# Changing a minibinder against a four helix bundle protein

The target is a four helix bundle protein from Bacteroidota.

Target sequence: MAKIEKFEDLEIWNKSREICIDIETFFETTNLGKRFSMKDQMDRSSGSIMDNIAEGFERNGNREFVNFLSFSKGSCGELKSQLYRALDKNLISQSEFDNLSVKIELVKNKIGAFMKYLNSTEIKGLKFNNKQ

Starting binder: ERLTAKYIIKKGIAFYGFMDDDGDSVFTSIYLIRRKSDKDPNKTFYAVEIQRVEYYDDDGPVIVRYIFLKNKKEVDEYVKWLEAYFNR

Folding the sequences together gives this model.
Amino acid sequence: MAKIEKFEDLEIWNKSREICIDIETFFETTNLGKRFSMKDQMDRSSGSIMDNIAEGFERNGNREFVNFLSFSKGSCGELKSQLYRALDKNLISQSEFDNLSVKIELVKNKIGAFMKYLNSTEIKGLKFNNKQ
Amino acid sequence: ERLTAKYIIKKGIAFYGFMDDDGDSVFTSIYLIRRKSDKDPNKTFYAVEIQRVEYYDDDGPVIVRYIFLKNKKEVDEYVKWLEAYFNR
Repeated sequence: MAKIEKFEDLEIWNKSREICIDIETFFETTNLGKRFSMKDQMDRSSGSIMDNIAEGFERNGNREFVNFLSFSKGSCGELKSQLYRALDKNLISQSEFDNLSVKIELVKNKIGAFMKYLNSTEIKGLKFNNKQ
Repeated sequence: ERLTAKYIIKKGIAFYGFMDDDGDSVFTSIYLIRRKSDKDPNKTFYAVEIQRVEYYDDDGPVIVRYIFLKNKKEVDEYVKWLEAYFNR
């Protein structure tokens, strides 16, 4: 457990970063890396999970944060759909699909939990940002 | 039972998040507050808001508890305990 002062402290950001690392590993170790259109799509989708969490955190206000978190959650779905396409094209194994799919679902659910918190809390925003 | 029914939130002090052993998300927020009914606007207290969100219950309620602390010393002691307990 960590005090939350910056987006790097967020569990959902760290877990999405792990997903991005796993995706890069797929690009380096499987035929997915040779399918440049899918590679580009999946790089953008996985990056969007991570980056929207960070951008939402830097915005001052729970409503804005929830909005960006909804984009991250949507990118989780997009990436999972792309994993199905990669599996169906035999670019990754069933085991590789299953392992990353579990991680994506975990992050998606944790984003949802944080959105519930932000919607229910009575404070207007997470004002523990020390820059500004 | 809403905190703002009886209190004014003056300032956010700290925010903590963790996953417990069951996978539930627990969010702990610490606020500087004053009672709406108090005549002295400088008479302040602290509220610790503890919210639990169940991992497998996308549509379930957020479970909320409050602990009230009287001064900054008590807040510092609570934070010290919280950090020690959940970083073990």

Nothing here is measured: every structure and every effect on binding is a computed prediction.

## Step 1: Gly12Met/Tyr16Trp/Val53Ser

Is Gly12Met/Tyr16Trp/Val53Ser positive, negative or null for affinity?

Prediction: Negative, most likely. The binder's first strand gains bulk and its third loses a hydrophobic side chain. Neither version docks reliably, so contacts cannot explain the result. The start remains the incumbent, the best design so far.

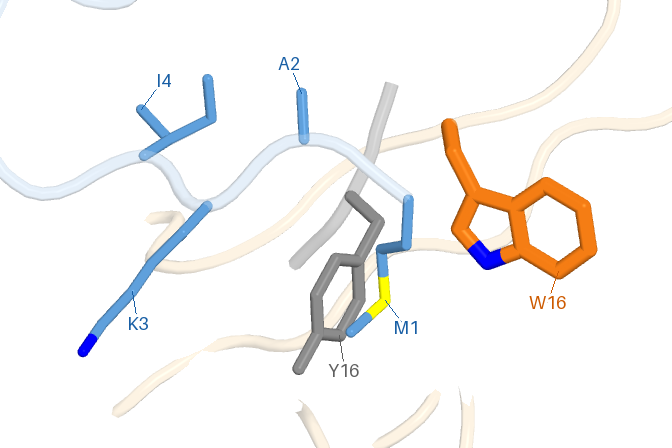
Tyr16Trp with target Met1, Ala2, Lys3 and Ile4, showing the old side chain in gray, the new in orange and the target in blue. Dashes in these pictures mark polar contacts in a single prediction; some don't hold up in repeat predictions, and the text doesn't count them.

## Step 2: Leu3His/Ile9Val/Asp59Trp

Would I regret ordering Leu3His/Ile9Val/Asp59Trp?

Prediction: Probably; modelled binding gets worse. Two binder loop positions change polarity and a first-strand side chain shrinks, with no dependable interface to interpret.

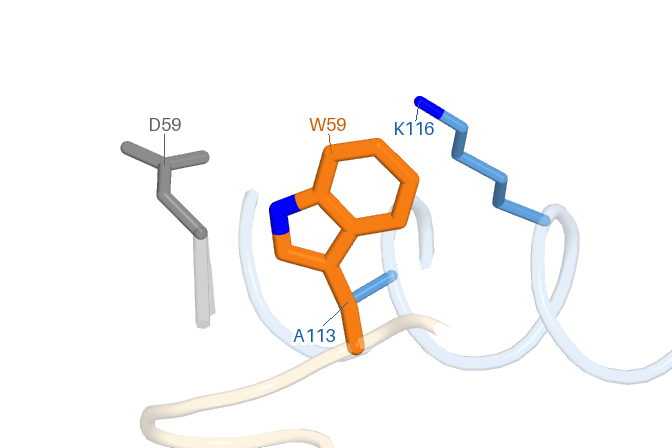
Asp59Trp with target Ala113 and Lys116, the old binder overlaid on the new pose.

## Step 3: Gly12Leu

Does Gly12Leu help or hurt binding?

Prediction: It hurts. On its own, this first-strand leucine leaves the binder's placement unresolved.

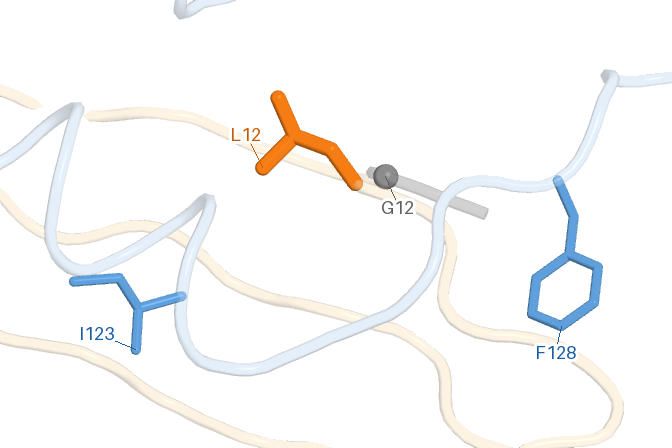
Gly12Leu with target Ile123 and Phe128.

## Step 4: Gly12Leu/Gln51Ile

Does Gly12Leu/Gln51Ile raise, lower or preserve binding?

Prediction: It lowers it. With another hydrophobic side chain added on the binder's third strand, docking is still uncertain.

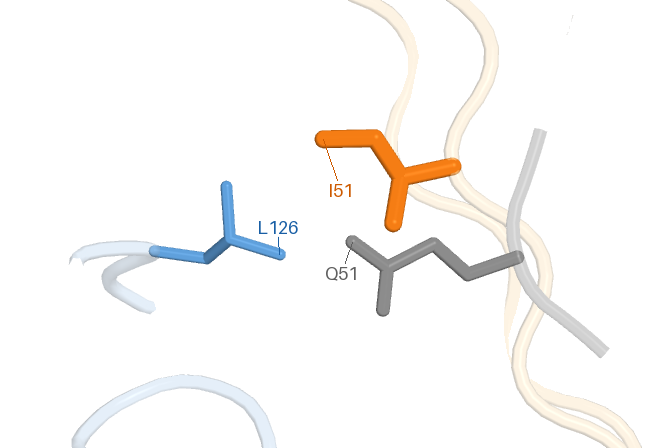
Gln51Ile with target Leu126, the old binder overlaid on the new pose.

## Step 5: Phe27Val/Gln51Lys/Asp58Ala

How does Phe27Val/Gln51Lys/Asp58Ala rate for affinity?

Prediction: Negative, most likely. The binder loses a second-strand ring and a loop acid and gains a third-strand positive charge. No trustworthy contacts show which matters.

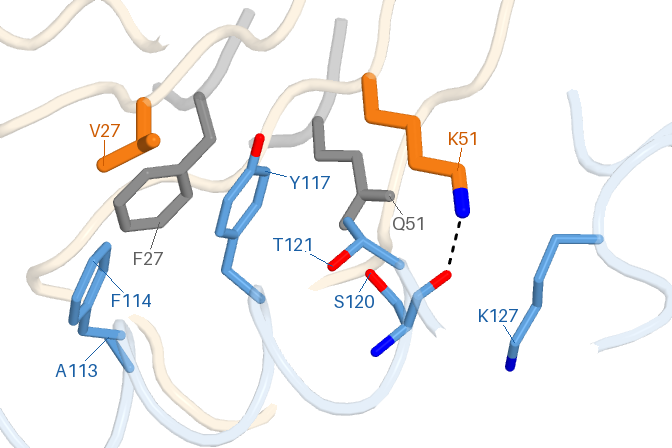
Gln51Lys and Phe27Val with target Ala113, Phe114, Tyr117, Ser120 and Thr121.

## Step 6: Gly17Ser/Thr44Val/Tyr78Phe

Is Gly17Ser/Thr44Val/Tyr78Phe an order I'd regret?

Prediction: Probably; expected binding weakens. The binder's first strand gains a hydroxyl while a loop and the helix each lose one. The complex stays too uncertain to suggest a cause.

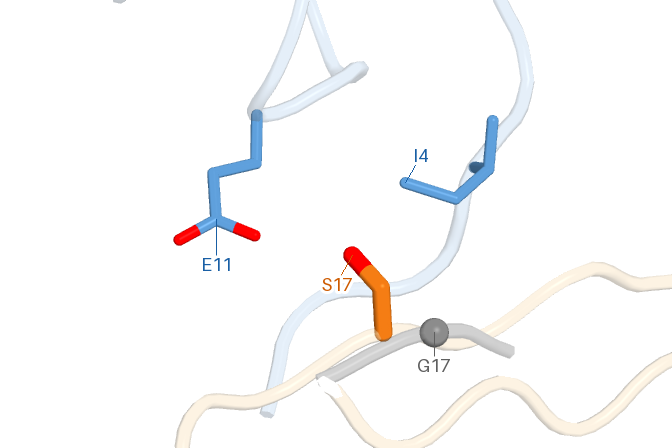
Gly17Ser with target Ile4 and Glu11.

## Step 7: Ser29Tyr/Tyr55Thr

Does Ser29Tyr/Tyr55Thr hurt or help binding?

Prediction: It hurts. The binder gains a ring on its second strand and loses one from a loop, without settling onto the target. The start is still the incumbent.

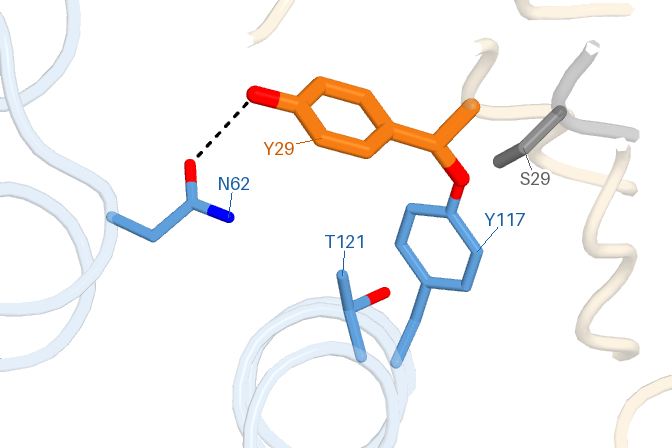
Ser29Tyr with target Asn62, Tyr117 and Thr121.

## Step 8: Met19Glu/Val79Glu

Consider Met19Glu/Val79Glu. Does binding rise, fall or hold?

Prediction: It rises, and the binder now has a credible placement. First-strand Glu19 forms a salt bridge with target Lys110, and helix residue Glu79 forms one with target Lys3. Pairing with these lysines plausibly orients the binder, despite Glu19 lying near the like-charged target Glu11. Neither change is tested alone, and both carry forward.

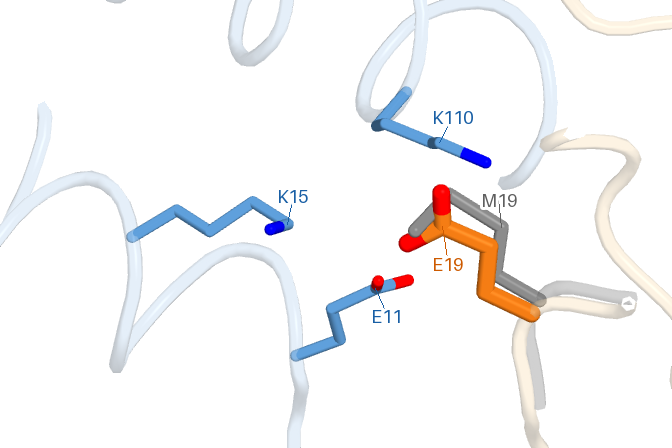
Met19Glu with target Glu11, Lys15 and Lys110.

## Step 9: Tyr31Ser/Val62Leu

Is Tyr31Ser/Val62Leu positive, negative or null for affinity?

Prediction: Strongly negative, most likely. In the incumbent, second-strand Tyr31 hydrogen-bonds to target Thr121 and rests against target Ile123, while loop residue Val62 only grazes target Lys116 and Ser120. The variant no longer docks clearly, perhaps because serine lacks tyrosine's reach and packing surface.

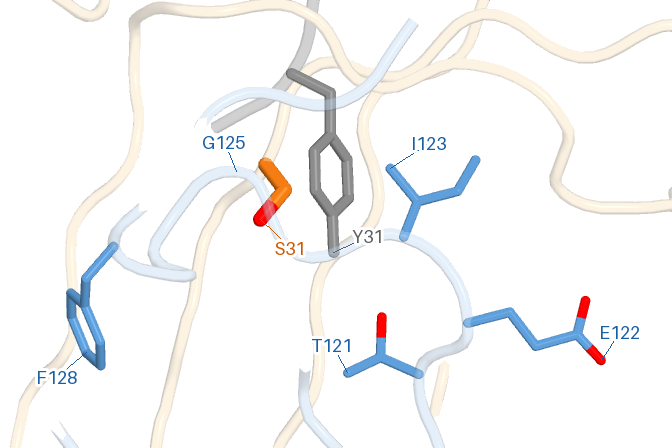
Tyr31Ser with target Thr121, Glu122 and Ile123.

## Step 10: Arg2Asn/Phe15Lys/Asn87Val

Would I regret ordering Arg2Asn/Phe15Lys/Asn87Val?

Prediction: Probably; computed binding gets far worse, and placement becomes unreliable. First-strand Phe15 pairs its backbone with target Ile4 and nestles among target Ile4, Phe114, Tyr117 and Leu126. Putting a charge in that hydrophobic patch is the likeliest problem. Loop residue Arg2 touches target Glu122 and helix residue Asn87 skims target Met1, so their replacements could contribute.

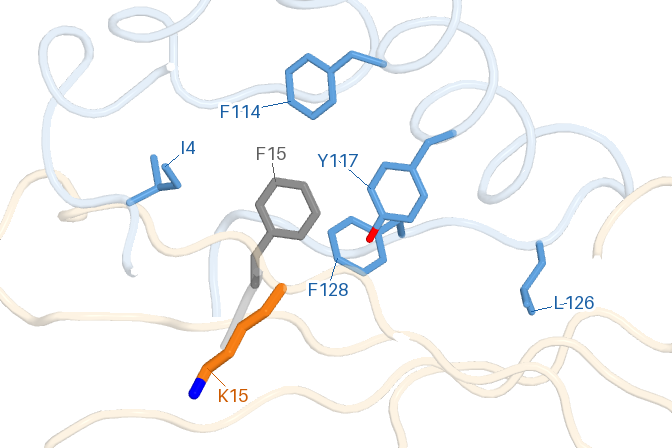
Phe15Lys with target Ile4, Phe114, Tyr117, Leu126 and Phe128.

## Step 11: Gln51Ile

Does Gln51Ile alone help or hurt binding?

Prediction: It helps greatly, and joins the incumbent. Third-strand Gln51 lies against target Tyr117 and hydrogen-bonds to target Ser120. Isoleucine gives up that bond but packs against both residues and target Thr121, suggesting that nonpolar fit matters more here.

Elsewhere, binder Ile9 reaches target Ile123, and binder Glu49 engages target Thr121 and the Glu122 backbone, while binder Leu3 loses its backbone hydrogen bond to target Glu122. The same change belongs to a losing pair in step 4, so its value appears to depend on the surrounding sequence.

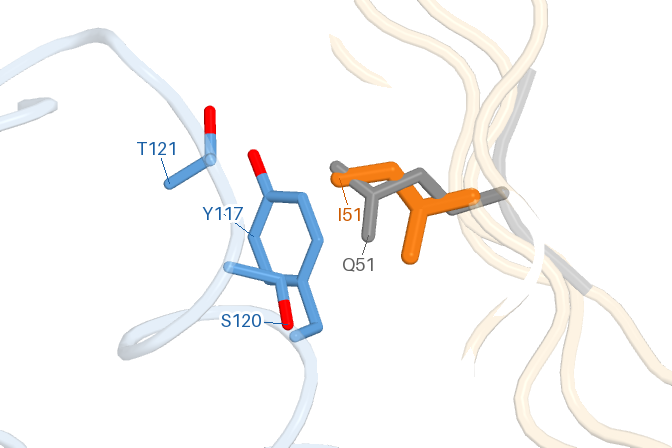
Gln51Ile with target Tyr117, Ser120 and Thr121.

## Step 12: Ile9Trp/Phe15Leu/Gly60Gln

Does Ile9Trp/Phe15Leu/Gly60Gln raise, lower or preserve binding?

Prediction: It lowers it sharply, leaving no dependable interface. Leucine may underfill the patch that binder Phe15 occupies, and tryptophan may crowd the spot where first-strand Ile9 meets target Glu122 and Ile123. Loop residue Gly60 only brushes target Lys116, though its flexibility could matter.

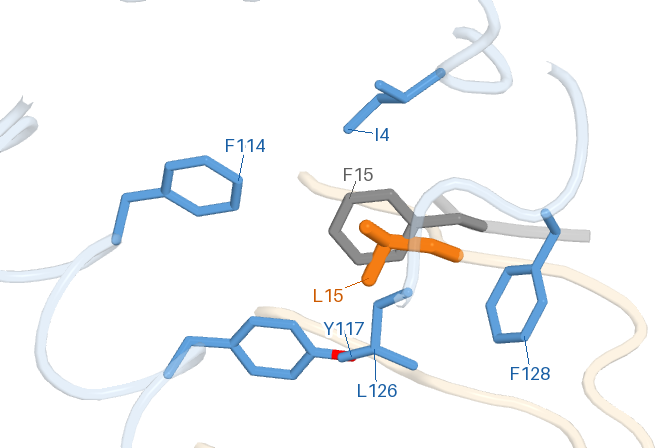
Phe15Leu with target Ile4, Phe114, Tyr117, Leu126 and Phe128.

## Step 13: Gly17Asn/Ser25Glu/Tyr55Val

How does Gly17Asn/Ser25Glu/Tyr55Val rate for affinity?

Prediction: Positive, most likely. Binder Asn17 keeps glycine's backbone pairing with target Ala2 and adds packing against target Ile4. Second-strand Glu25 presses against target Lys110 and Ala113, which serine scarcely reaches, and salt-bridges the lysine, albeit near target Glu11. Loop residue Val55 meets target Asn109 and Lys110, whereas tyrosine has no steady contact.

Binder Tyr56 also reaches target Leu106. At target Glu122, binder Leu3 regains its hydrogen bond and binder Arg2 loses a salt bridge. The credit cannot be divided, and all three changes carry forward.

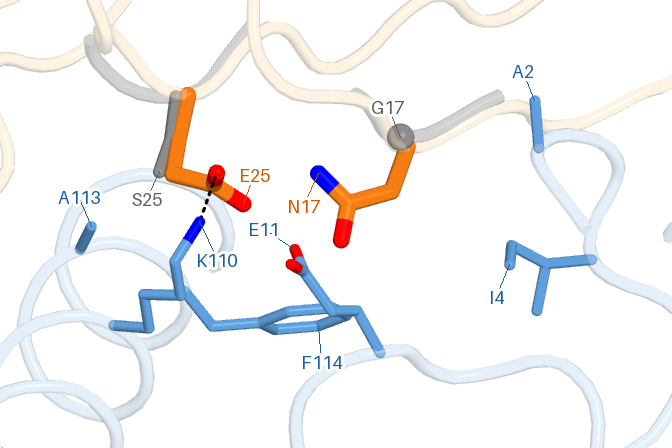
Ser25Glu and Gly17Asn with target Ala2, Ile4, Glu11, Lys110 and Ala113.

## Step 14: Gly12Leu/Asn17Val

Is Gly12Leu/Asn17Val an order I'd regret?

Prediction: Probably; modelled binding is much weaker, and docking turns uncertain. Binder Gly12 only skims target Lys127 and Phe128, while binder Asn17 holds target Ala2 and Ile4. Branched valine might disturb that backbone pairing, but the leucine could also be responsible.

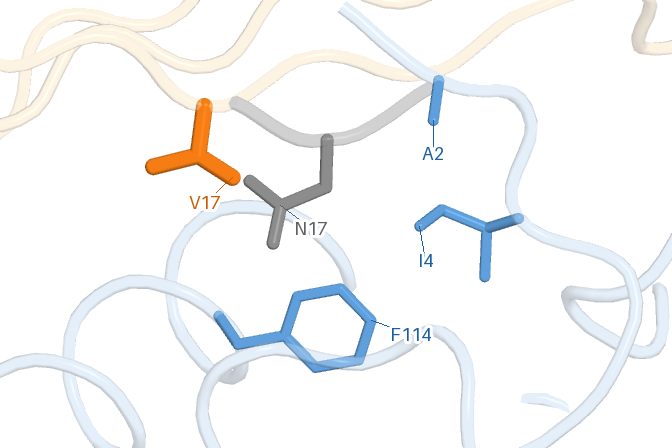
Asn17Val with target Ala2, Ile4 and Phe114.

## Step 15: Gly12Leu/Asn17Val/Glu25Ser

Does Gly12Leu/Asn17Val/Glu25Ser hurt or help binding?

Prediction: It hurts badly. Restoring binder Ser25 removes both a like charge near target Glu11 and a partner for target Lys110. That does not rescue the previous pair, and placement stays unresolved.

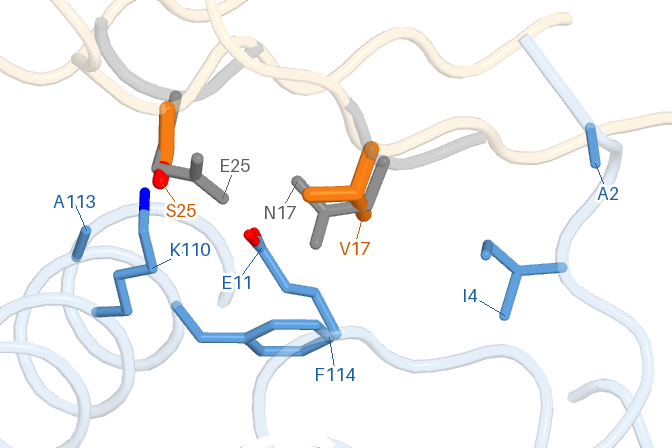
Glu25Ser and Asn17Val with target Ala2, Ile4, Glu11, Lys110 and Ala113.

## Step 16: Gly12Leu/Glu25Ser/Phe86Ile

Consider Gly12Leu/Glu25Ser/Phe86Ile. Does binding rise, fall or hold?

Prediction: It rises, giving a new incumbent. Where glycine offers little, binder Leu12 packs against target Ile123 and Leu126 and makes a backbone hydrogen bond to target Asn129. Binder Ser25 gives up the bridge to target Lys110, and helix residue Ile86 keeps phenylalanine's contact with target Ala2. Among other shifts, binder Arg2 recovers its bridge to target Glu122, binder Ile9 replaces Phe15 against target Phe128, and binder Ser29 loses a hydrogen bond to target Tyr117.

The contrast with step 15 points to Val17 as the problem there, although Ile86 may be helping here. Leucine's new packing looks useful, but its loss alone in step 3 suggests it needs an established interface.

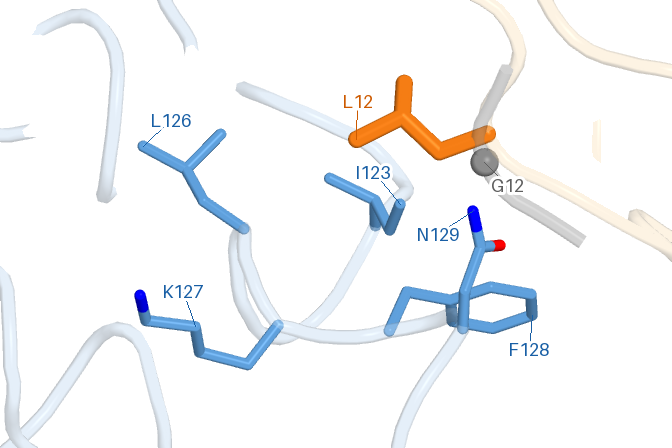
Gly12Leu with target Ile123, Leu126, Lys127, Phe128 and Asn129.

## Step 17: Ile9Asn/Tyr16Ala/Val55Arg

Is Ile9Asn/Tyr16Ala/Val55Arg positive, negative or null for affinity?

Prediction: Strongly negative, most likely, with no reliable docking. In the incumbent, Ile9 rests against target Phe128, Tyr16 against target Ala2 and Lys3, and Val55 against target Asn109 and Lys110. Lost packing on the first strand, or a positive charge beside target Lys110, could explain the drop.

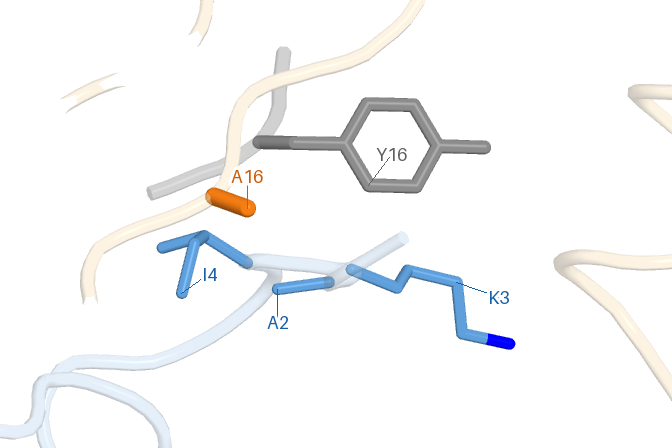
Tyr16Ala with target Ala2, Lys3 and Ile4.

## What this target wants from a binder

The best design comes from step 16 and ranks far above the start, with a confidently predicted interface. It carries Gly12Leu/Gly17Asn/Met19Glu/Gln51Ile/Tyr55Val/Val79Glu/Phe86Ile.

Final binder: ERLTAKYIIKKLIAFYNFEDDDGDSVFTSIYLIRRKSDKDPNKTFYAVEIIRVEVYDDDGPVIVRYIFLKNKKEVDEYEKWLEAYINR

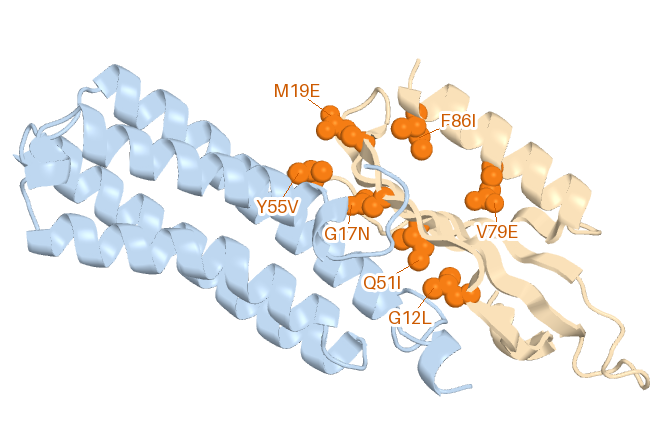
The final complex, with the target pale blue, the binder pale orange and side chains that differ from the start as orange spheres.

The predictions favor a hydrophobic center. Binder Phe15 and Phe27 meet target Phe114 and Tyr117, and binder Ile51, the only change to win alone, covers target Tyr117, Ser120 and Thr121. Binder Leu12 and Tyr31 extend the packing to target Ile123, with the tyrosine also hydrogen-bonding to target Thr121.

Around that center, they favor acids at binder positions 19 and 79 facing target Lys110 and Lys3, nonpolar side chains at 9 and 55, and backbone pairing of binder Phe15 and Asn17 with target Ile4 and Ala2.

They disfavor shrinking binder Phe15, Tyr16 or Tyr31, placing positive charge at binder positions 15 or 55, and using valine at 17. Each of those warnings is inferred from changes made in groups.